Biochemist: The target is a Sel1 repeat protein from Kandleria vitulina.

Target sequence: MDIETLRKEVTQGNMQALFSLAQKYWQGEGVKKSKKKALELWNEGALKGDGVCAFHLGTLYEKGLIVKKDYNQARYYYLIAYRNHHKEGTLRLAYFYEHGLGLYKDIEKAKELYCEVEEWSEK

Starting minibinder: MSPRLSEEEAWRALWRAFRMVFRGAGDDPEALEKIARFIKRLLERISSPEARRRAFLLYQVIEELREDALRRRRLRRLLRQ

The predicted pose of the binder on its target:
């Protein structure tokens, strides 16, 4: 799918197209490589409720991939993923509470989050 | 009573609030409180159910970040004593 088609799909709310367009800017595929534009697109997805974009950004900050490693920023994005019912993002947030990454350690909150994910799976 | 925002104006305002946390406000409880109040005022002006849902979700995220920031500040004070 070419860049202009992806851009049209993004304006129509297609989150898969948004993620694909961000990847193309990250890789420089069909457009000039732009970390800034890739991050802007992933952040747009996160704001608009796409838990996959939020989770992806969380992993970038947790691991320091294309951005400087920052557990506080990773936590912010995992919290957004949690609020959008993204299972893996919620598990990462629980892990952060369990081990005190980017926040004060809170085992009870971690247990709460792990239990919430289990409840989502049983529905 | 504040005038209603257009769909585009609502998303632009939410985008601004979202990006403010990026700039390091995420560890400053006073800055986070200001952002939370901004979002609360936006909720009164947003007509779109989707934009309102996103605004409320962002408000919840900001409040959780603020609570964590306050907890961290308390710990730092205890450790400095």
């Amino acid at each position: 799918m070419d860049i202009e088609t992806l851009r049209k799909e993004v304006t129509q709310g297609n989150m898969q197209a948004l993620f694909s367009l961000a990847q193309k800017y990250w890789q420089g595929e069909g457009v000039k490589k732009s970390k800034k534009k890739a991050l802007e697109l992933w952040n747009e997805g996160a704001l608009k409720g796409d838990g996959v974009c939020a989770f992806h950004l969380g992993t970038l900050y947790e691991k320091g991939l294309i951005v400087k490693k920052d557990y506080n920023q990773a936590r912010y994005y995992y919290l957004i993923a949690y609020r959008n019912h993204h299972k893996e993002g919620t598990l990462r947030l629980a892990y952060f509470y369990e081990h005190g990454l980017g926040l004060y350690k809170d085992i009870e909150k971690a247990k709460e989050l792990y239990c919430e994910v289990e409840e989502w799976s049983e529905k | 009573m504040s005038p209603r925002l257009s769909e585009e104006e609502a998303w632009r305002a939410l985008w601004r609030a979202f990006r403010m946390v990026f700039r390091g406000a995420g560890d400053d409880p006073e800055a986070l409180e200001k952002i939370a109040r901004f979002i609360k005022r936006l909720l009164e002006r947003i007509s779109s159910p989707e934009a309102r849902r996103r605004a409320f979700l962002l408000y919840q995220v900001i409040e959780e970040l603020r609570e964590d920031a306050l907890r961290r500040r308390r710990l730092r004070r205890l450790l400095r004593q």

Structural biologist: All the structures and outcomes here come from computational prediction rather than measurement.

Biochemist: What does A13->E/F22->A do to the binder?

Structural biologist: It is predicted to stabilize the complex greatly and becomes the reference. Both sites are in helix 1, though 13 makes no lasting target contact. F22 lay against target N43, with a backbone hydrogen bond to Q73; alanine meets Y76 instead. Less bulk may let the helix settle closer, but neither substitution is tested alone.

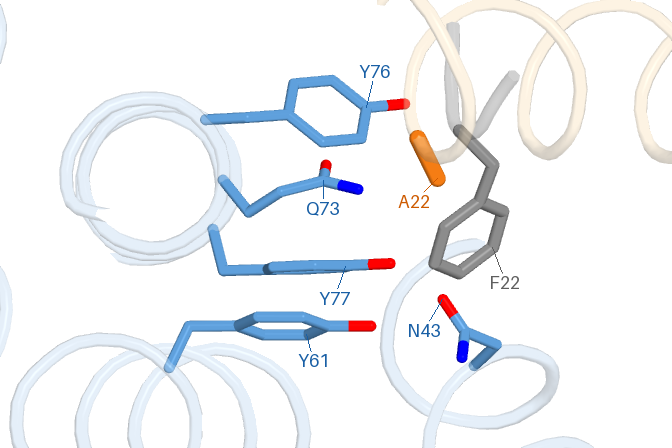
F22->A near target N43, Q73 and Y76, with the old side chain gray, the new orange and target residues blue. Only one of the repeated predictions is pictured each time, with dashes for its possible hydrogen bonds; some don't hold up in repeat predictions, and the text doesn't count them.

Biochemist: And L57->I/D68->E, in helix 3?

Structural biologist: This is expected to be a stronger binder, so it is the new reference. Position 57 stays against target R83. The longer acid at 68 trades a salt bridge to target R75 and a hydrogen bond to Y97 for contact with L103. Binder R71 and L79 also engage target Y104, perhaps anchoring this end.

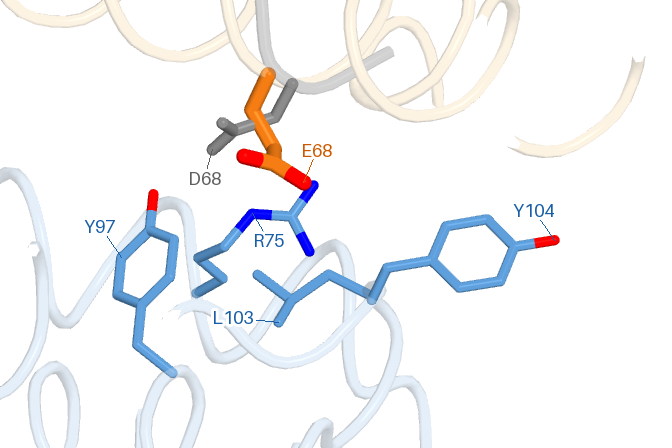
D68->E with target R75, Y97, L103 and Y104.

Biochemist: What about E44->P/Q60->L?

Structural biologist: The complex is predicted to be strongly destabilized. Position 60 only grazes target R83 either way, and 44 has no stable target contact. The contacts offer little explanation, but proline could disrupt the binder's helix 2.

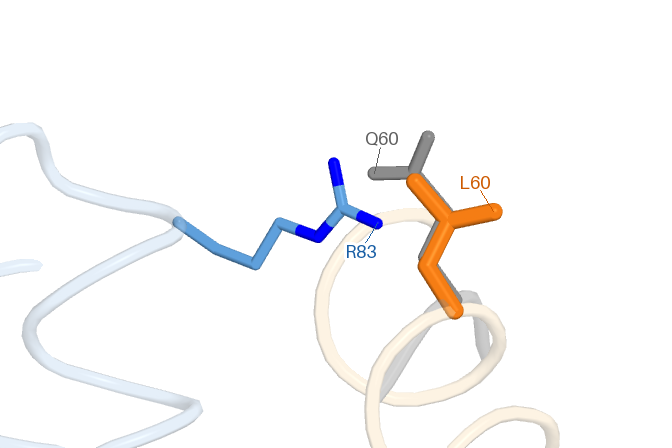
Q60->L beside target R83.

Biochemist: How does F18->E/E64->S fare?

Structural biologist: A much weaker binder is expected, with no reliable placement on the target. F18 filled a largely hydrophobic patch including target A46, L47, Y76, Y77 and I80, a poor setting for a charge. Serine also cannot replace E64's salt bridge to target R83. Either loss could be responsible.

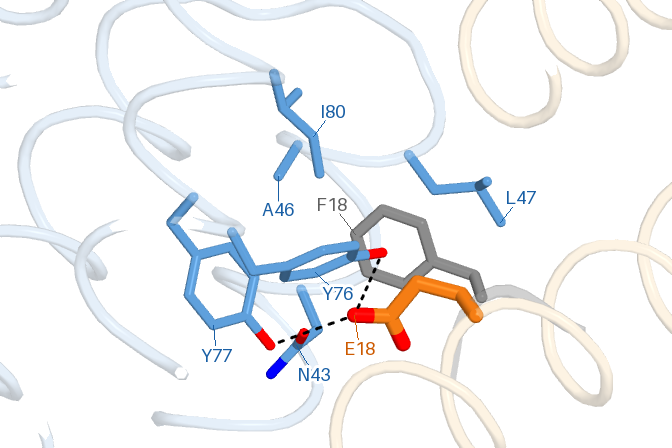
F18->E among target N43, A46, L47, Y76, Y77 and I80.

Biochemist: Suppose we take V21->Y/E68->T.

Structural biologist: That is predicted to destabilize the complex. Threonine keeps the contact with target L103 but lacks the charge. Tyrosine reaches beyond target Y76 to N72 and Q73, hydrogen bonding to the N72 backbone. However, binder F18 and A22 lose their packing against Y76, suggesting that the ring crowds its neighbors.

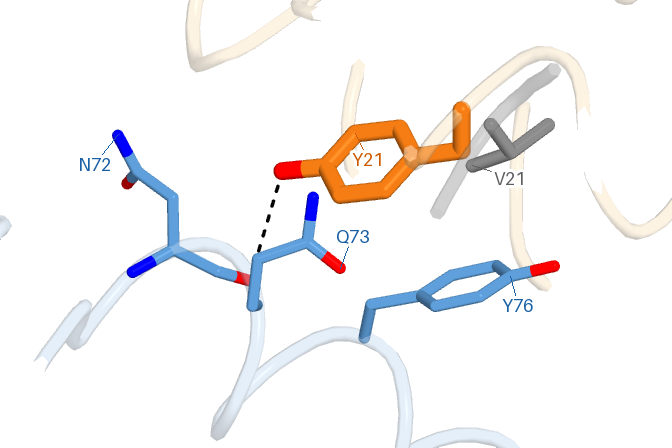
V21->Y with target N72, Q73 and Y76.

Biochemist: What happens with E68->R/L75->R?

Structural biologist: It is expected to be a far weaker binder, and its position is uncertain. In the reference, E68 touches target L103 and L75 rests on Y104. Adding positive charges near target R75 and the binder's own arginines plausibly causes repulsion.

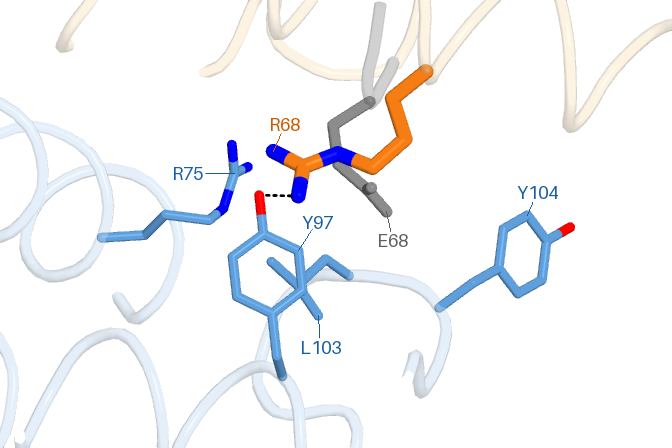
E68->R near target R75, Y97, L103 and Y104.

Biochemist: And Q60->M/E68->F?

Structural biologist: The prediction is a sharply destabilized complex. Methionine makes fuller contact with target R83, while phenylalanine leaves L103 for R75, G102 and Y104. Binder R71 loses its hydrogen bonds to the backbone of target Y104 and K105, and binder L79 leaves Y104. The ring may displace this end of the helix.

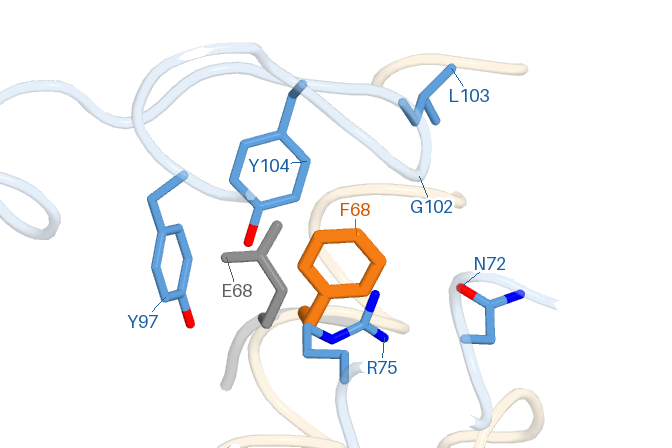
E68->F with target R75, G102, L103 and Y104.

Biochemist: What comes of W11->Y/L58->A?

Structural biologist: We should expect a much weaker binder. W11, in helix 1, covered target L47 and K48; the smaller tyrosine reaches only K48. Alanine in helix 3 gives up L58's contact with target Y76. Both remove nonpolar packing, a likely cost.

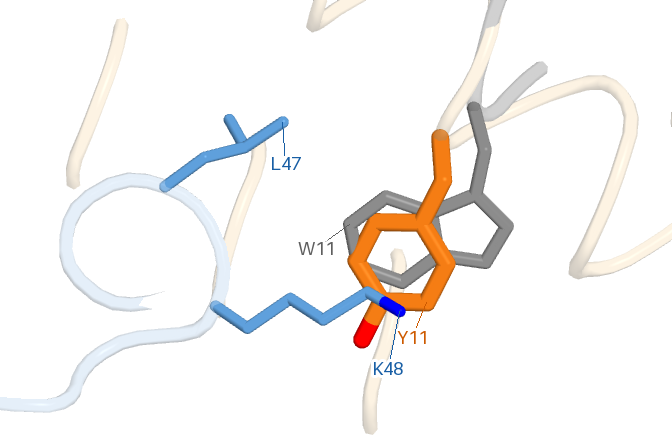
W11->Y beside target L47 and K48.

Biochemist: How about V61->W/L79->V?

Structural biologist: It is predicted to destabilize the complex severely, leaving no trustworthy arrangement. V61 nestled among target Y76, L79, I80 and R83, where tryptophan probably cannot fit. Shortening the binder's own L79 might also cost its contact with target Y104.

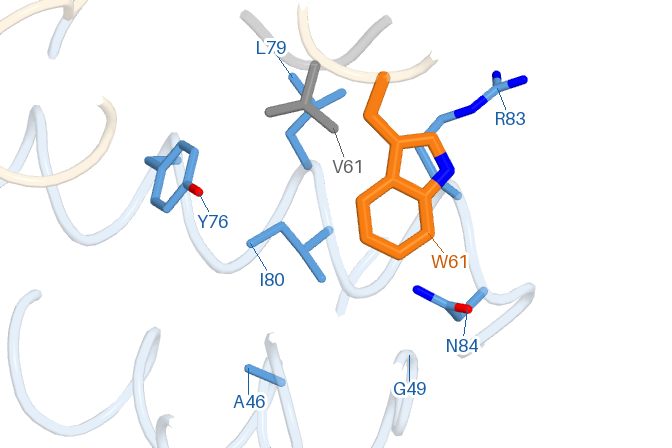
V61->W among target Y76, L79, I80 and R83.

Biochemist: What does F18->K/R23->E give?

Structural biologist: An expected weaker binder. Lysine hydrogen bonds to target N43 and still lies along A46 and L47, but loses the ring's packing with Y76, Y77 and I80. A slim, charged chain seems a poor filler here. Position 23 loses only a faint contact with target Q73.

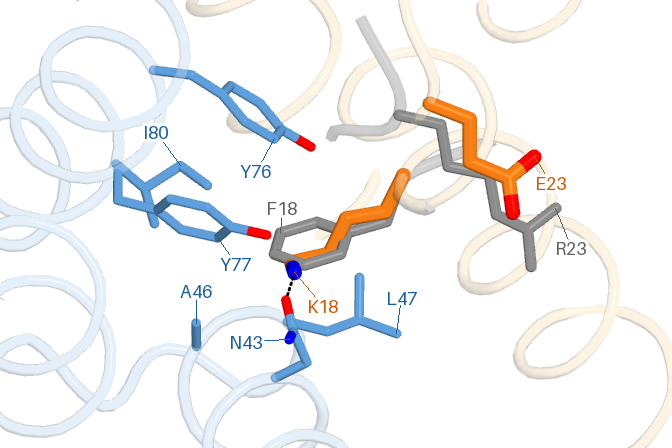
F18->K/R23->E with target N43, A46, L47, Y76, Y77 and I80.

Biochemist: And A22->L/L75->A?

Structural biologist: The complex is predicted to lose stability. Leucine adds target Y77 to alanine's contacts, and position 75 still touches target Y104. Yet binder F18 loses target A46, and R71 loses its hydrogen bonds to the target backbone. Extra bulk at 22 or reduced bulk at 75 could shift the fit.

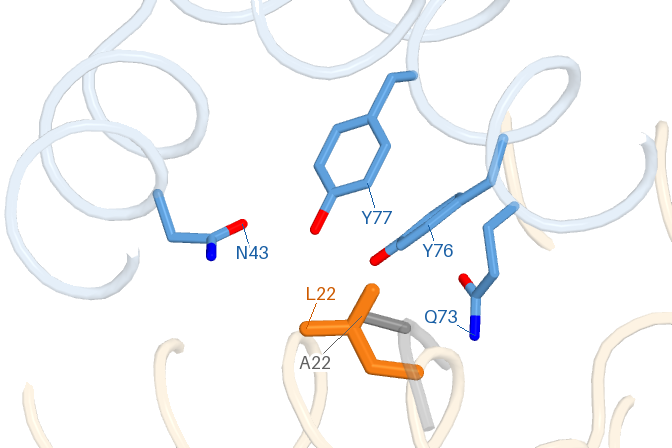
A22->L near target Q73, Y76 and Y77.

Biochemist: What about R54->E/E64->G?

Structural biologist: This is expected to be a far weaker binder, without a dependable docking position. R54 lay along target K48 and G49 and hydrogen bonded to N84, a bond glutamate is ill suited to donate. Glycine removes the salt bridge to target R83 and may loosen helix 3.

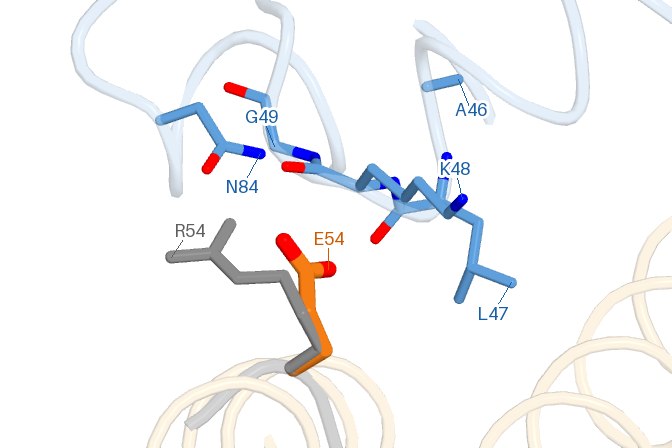
R54->E overlaid on the reference pose, near target K48, G49 and N84.

Biochemist: How does V21->M/L75->F turn out?

Structural biologist: It is predicted to destabilize the complex. Methionine keeps target Y76 and gains a backbone hydrogen bond to Q73, while phenylalanine keeps Y104. But binder F18 loses target I80 and A22 loses Y76. As with tyrosine, a larger residue at 21 may push helix 1 outward.

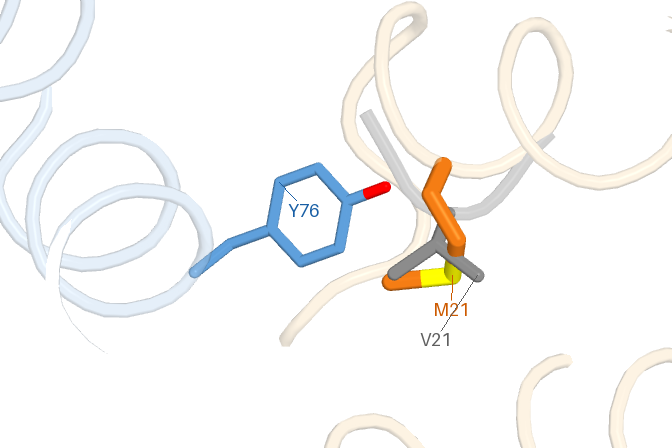
V21->M beside target Y76.

Biochemist: And L14->F/R23->Y?

Structural biologist: A much weaker binder is expected. Position 14 still meets target L47, and 23 still only brushes Q73. Elsewhere, binder F18 loses target A46, and R54 swaps its hydrogen bond to N84 for the K48 backbone. Added bulk may shift the helices, though the local contacts explain little.

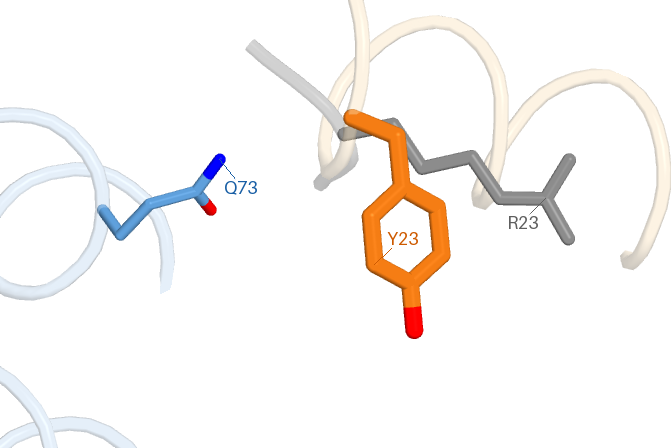
R23->Y near target Q73.

Biochemist: What follows from I57->Y/L65->Q?

Structural biologist: A large predicted destabilization of the complex. Tyrosine stays on target R83 and hydrogen bonds to N84; glutamine bonds to target R75 and keeps L79, but leaves Y76. Binder V61 also loses target I80. The new polar bonds apparently cannot repay the lost hydrophobic fit.

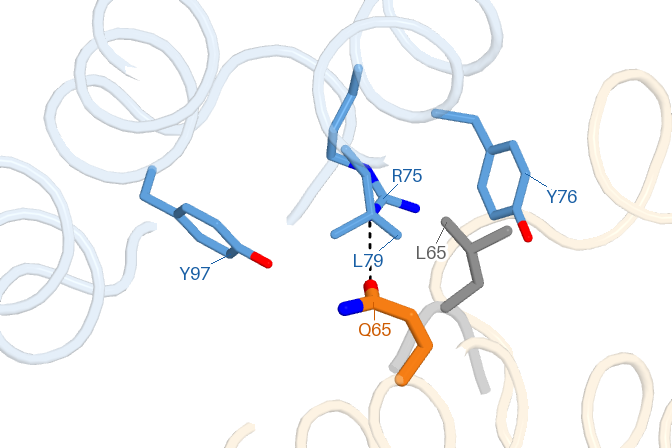
L65->Q with target R75, Y76, L79 and Y97.

Biochemist: And E50->Y/E68->K?

Structural biologist: It is expected to be a far weaker binder. Position 50, previously skimming target K48, now hydrogen bonds to its backbone. Lysine extends from target L103 to Y97 and Y104. However, binder R71 loses its hydrogen bonds to the target backbone, and L14 loses target L47. Positive charge at 68 again looks unfavorable.

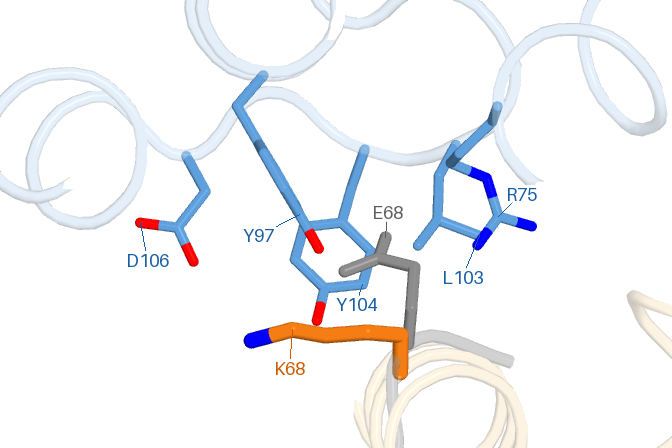
E68->K near target R75, Y97, L103 and Y104.

Biochemist: What does V21->A/D27->R do?

Structural biologist: It is predicted to stabilize the complex and becomes the reference. Alanine keeps target Y76, while loop position 27 loses a marginal contact with N72. Binder A25 now meets N72, although L65 leaves Y76 and A22 loses its bond to Q73. A smaller residue at 21 may allow a closer approach, but the substitution at 27 could contribute too.

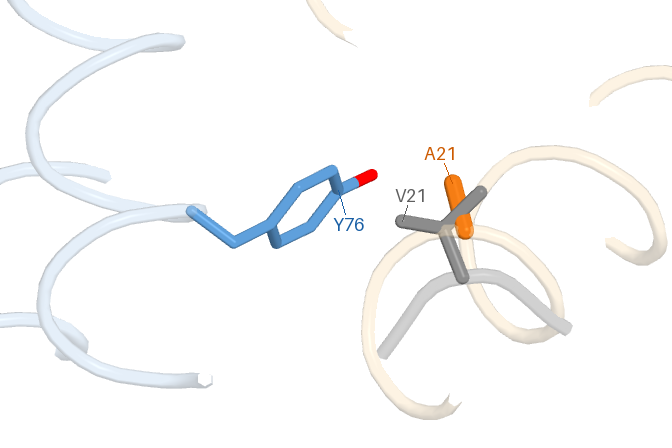
V21->A beside target Y76.

Biochemist: Which design is best overall?

Structural biologist: That one, carrying A13->E/V21->A/F22->A/D27->R/L57->I/D68->E. It is expected to be a much stronger binder than the start, with a confidently modelled interface.

Final sequence: MSPRLSEEEAWRELWRAFRMAARGAGRDPEALEKIARFIKRLLERISSPEARRRAFILYQVIEELREEALRRRRLRRLLRQ

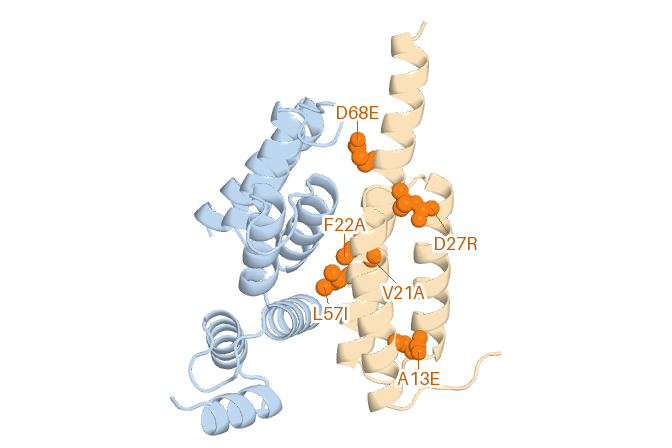
The final complex, with the target pale blue, the binder pale orange and side chains differing from the start as orange spheres.

Biochemist: So what does this target want from a binder?

Structural biologist: Substitutions came in pairs, so individual preferences remain inferences. In helix 1, the predictions favor W11 and L14 over target L47, F18 in the hydrophobic patch, and small residues at 21 and 22 against target Y76.

In helix 3, they favor aliphatic residues at 57, 58, 61 and 65 along target Y76, L79, I80 and R83. Binder R54 bonds to target N84, and E64 pairs with target R83. Farther along, they favor glutamate at 68, R71 holding the target's 104–106 loop, and leucines at 75 and 79 against target Y104.

They disfavor charge at 18, bulk at 21, 22 or 61, basic or aromatic residues at 68, and proline or glycine within helices. New hydrogen bonds are a poor trade when existing packing is lost.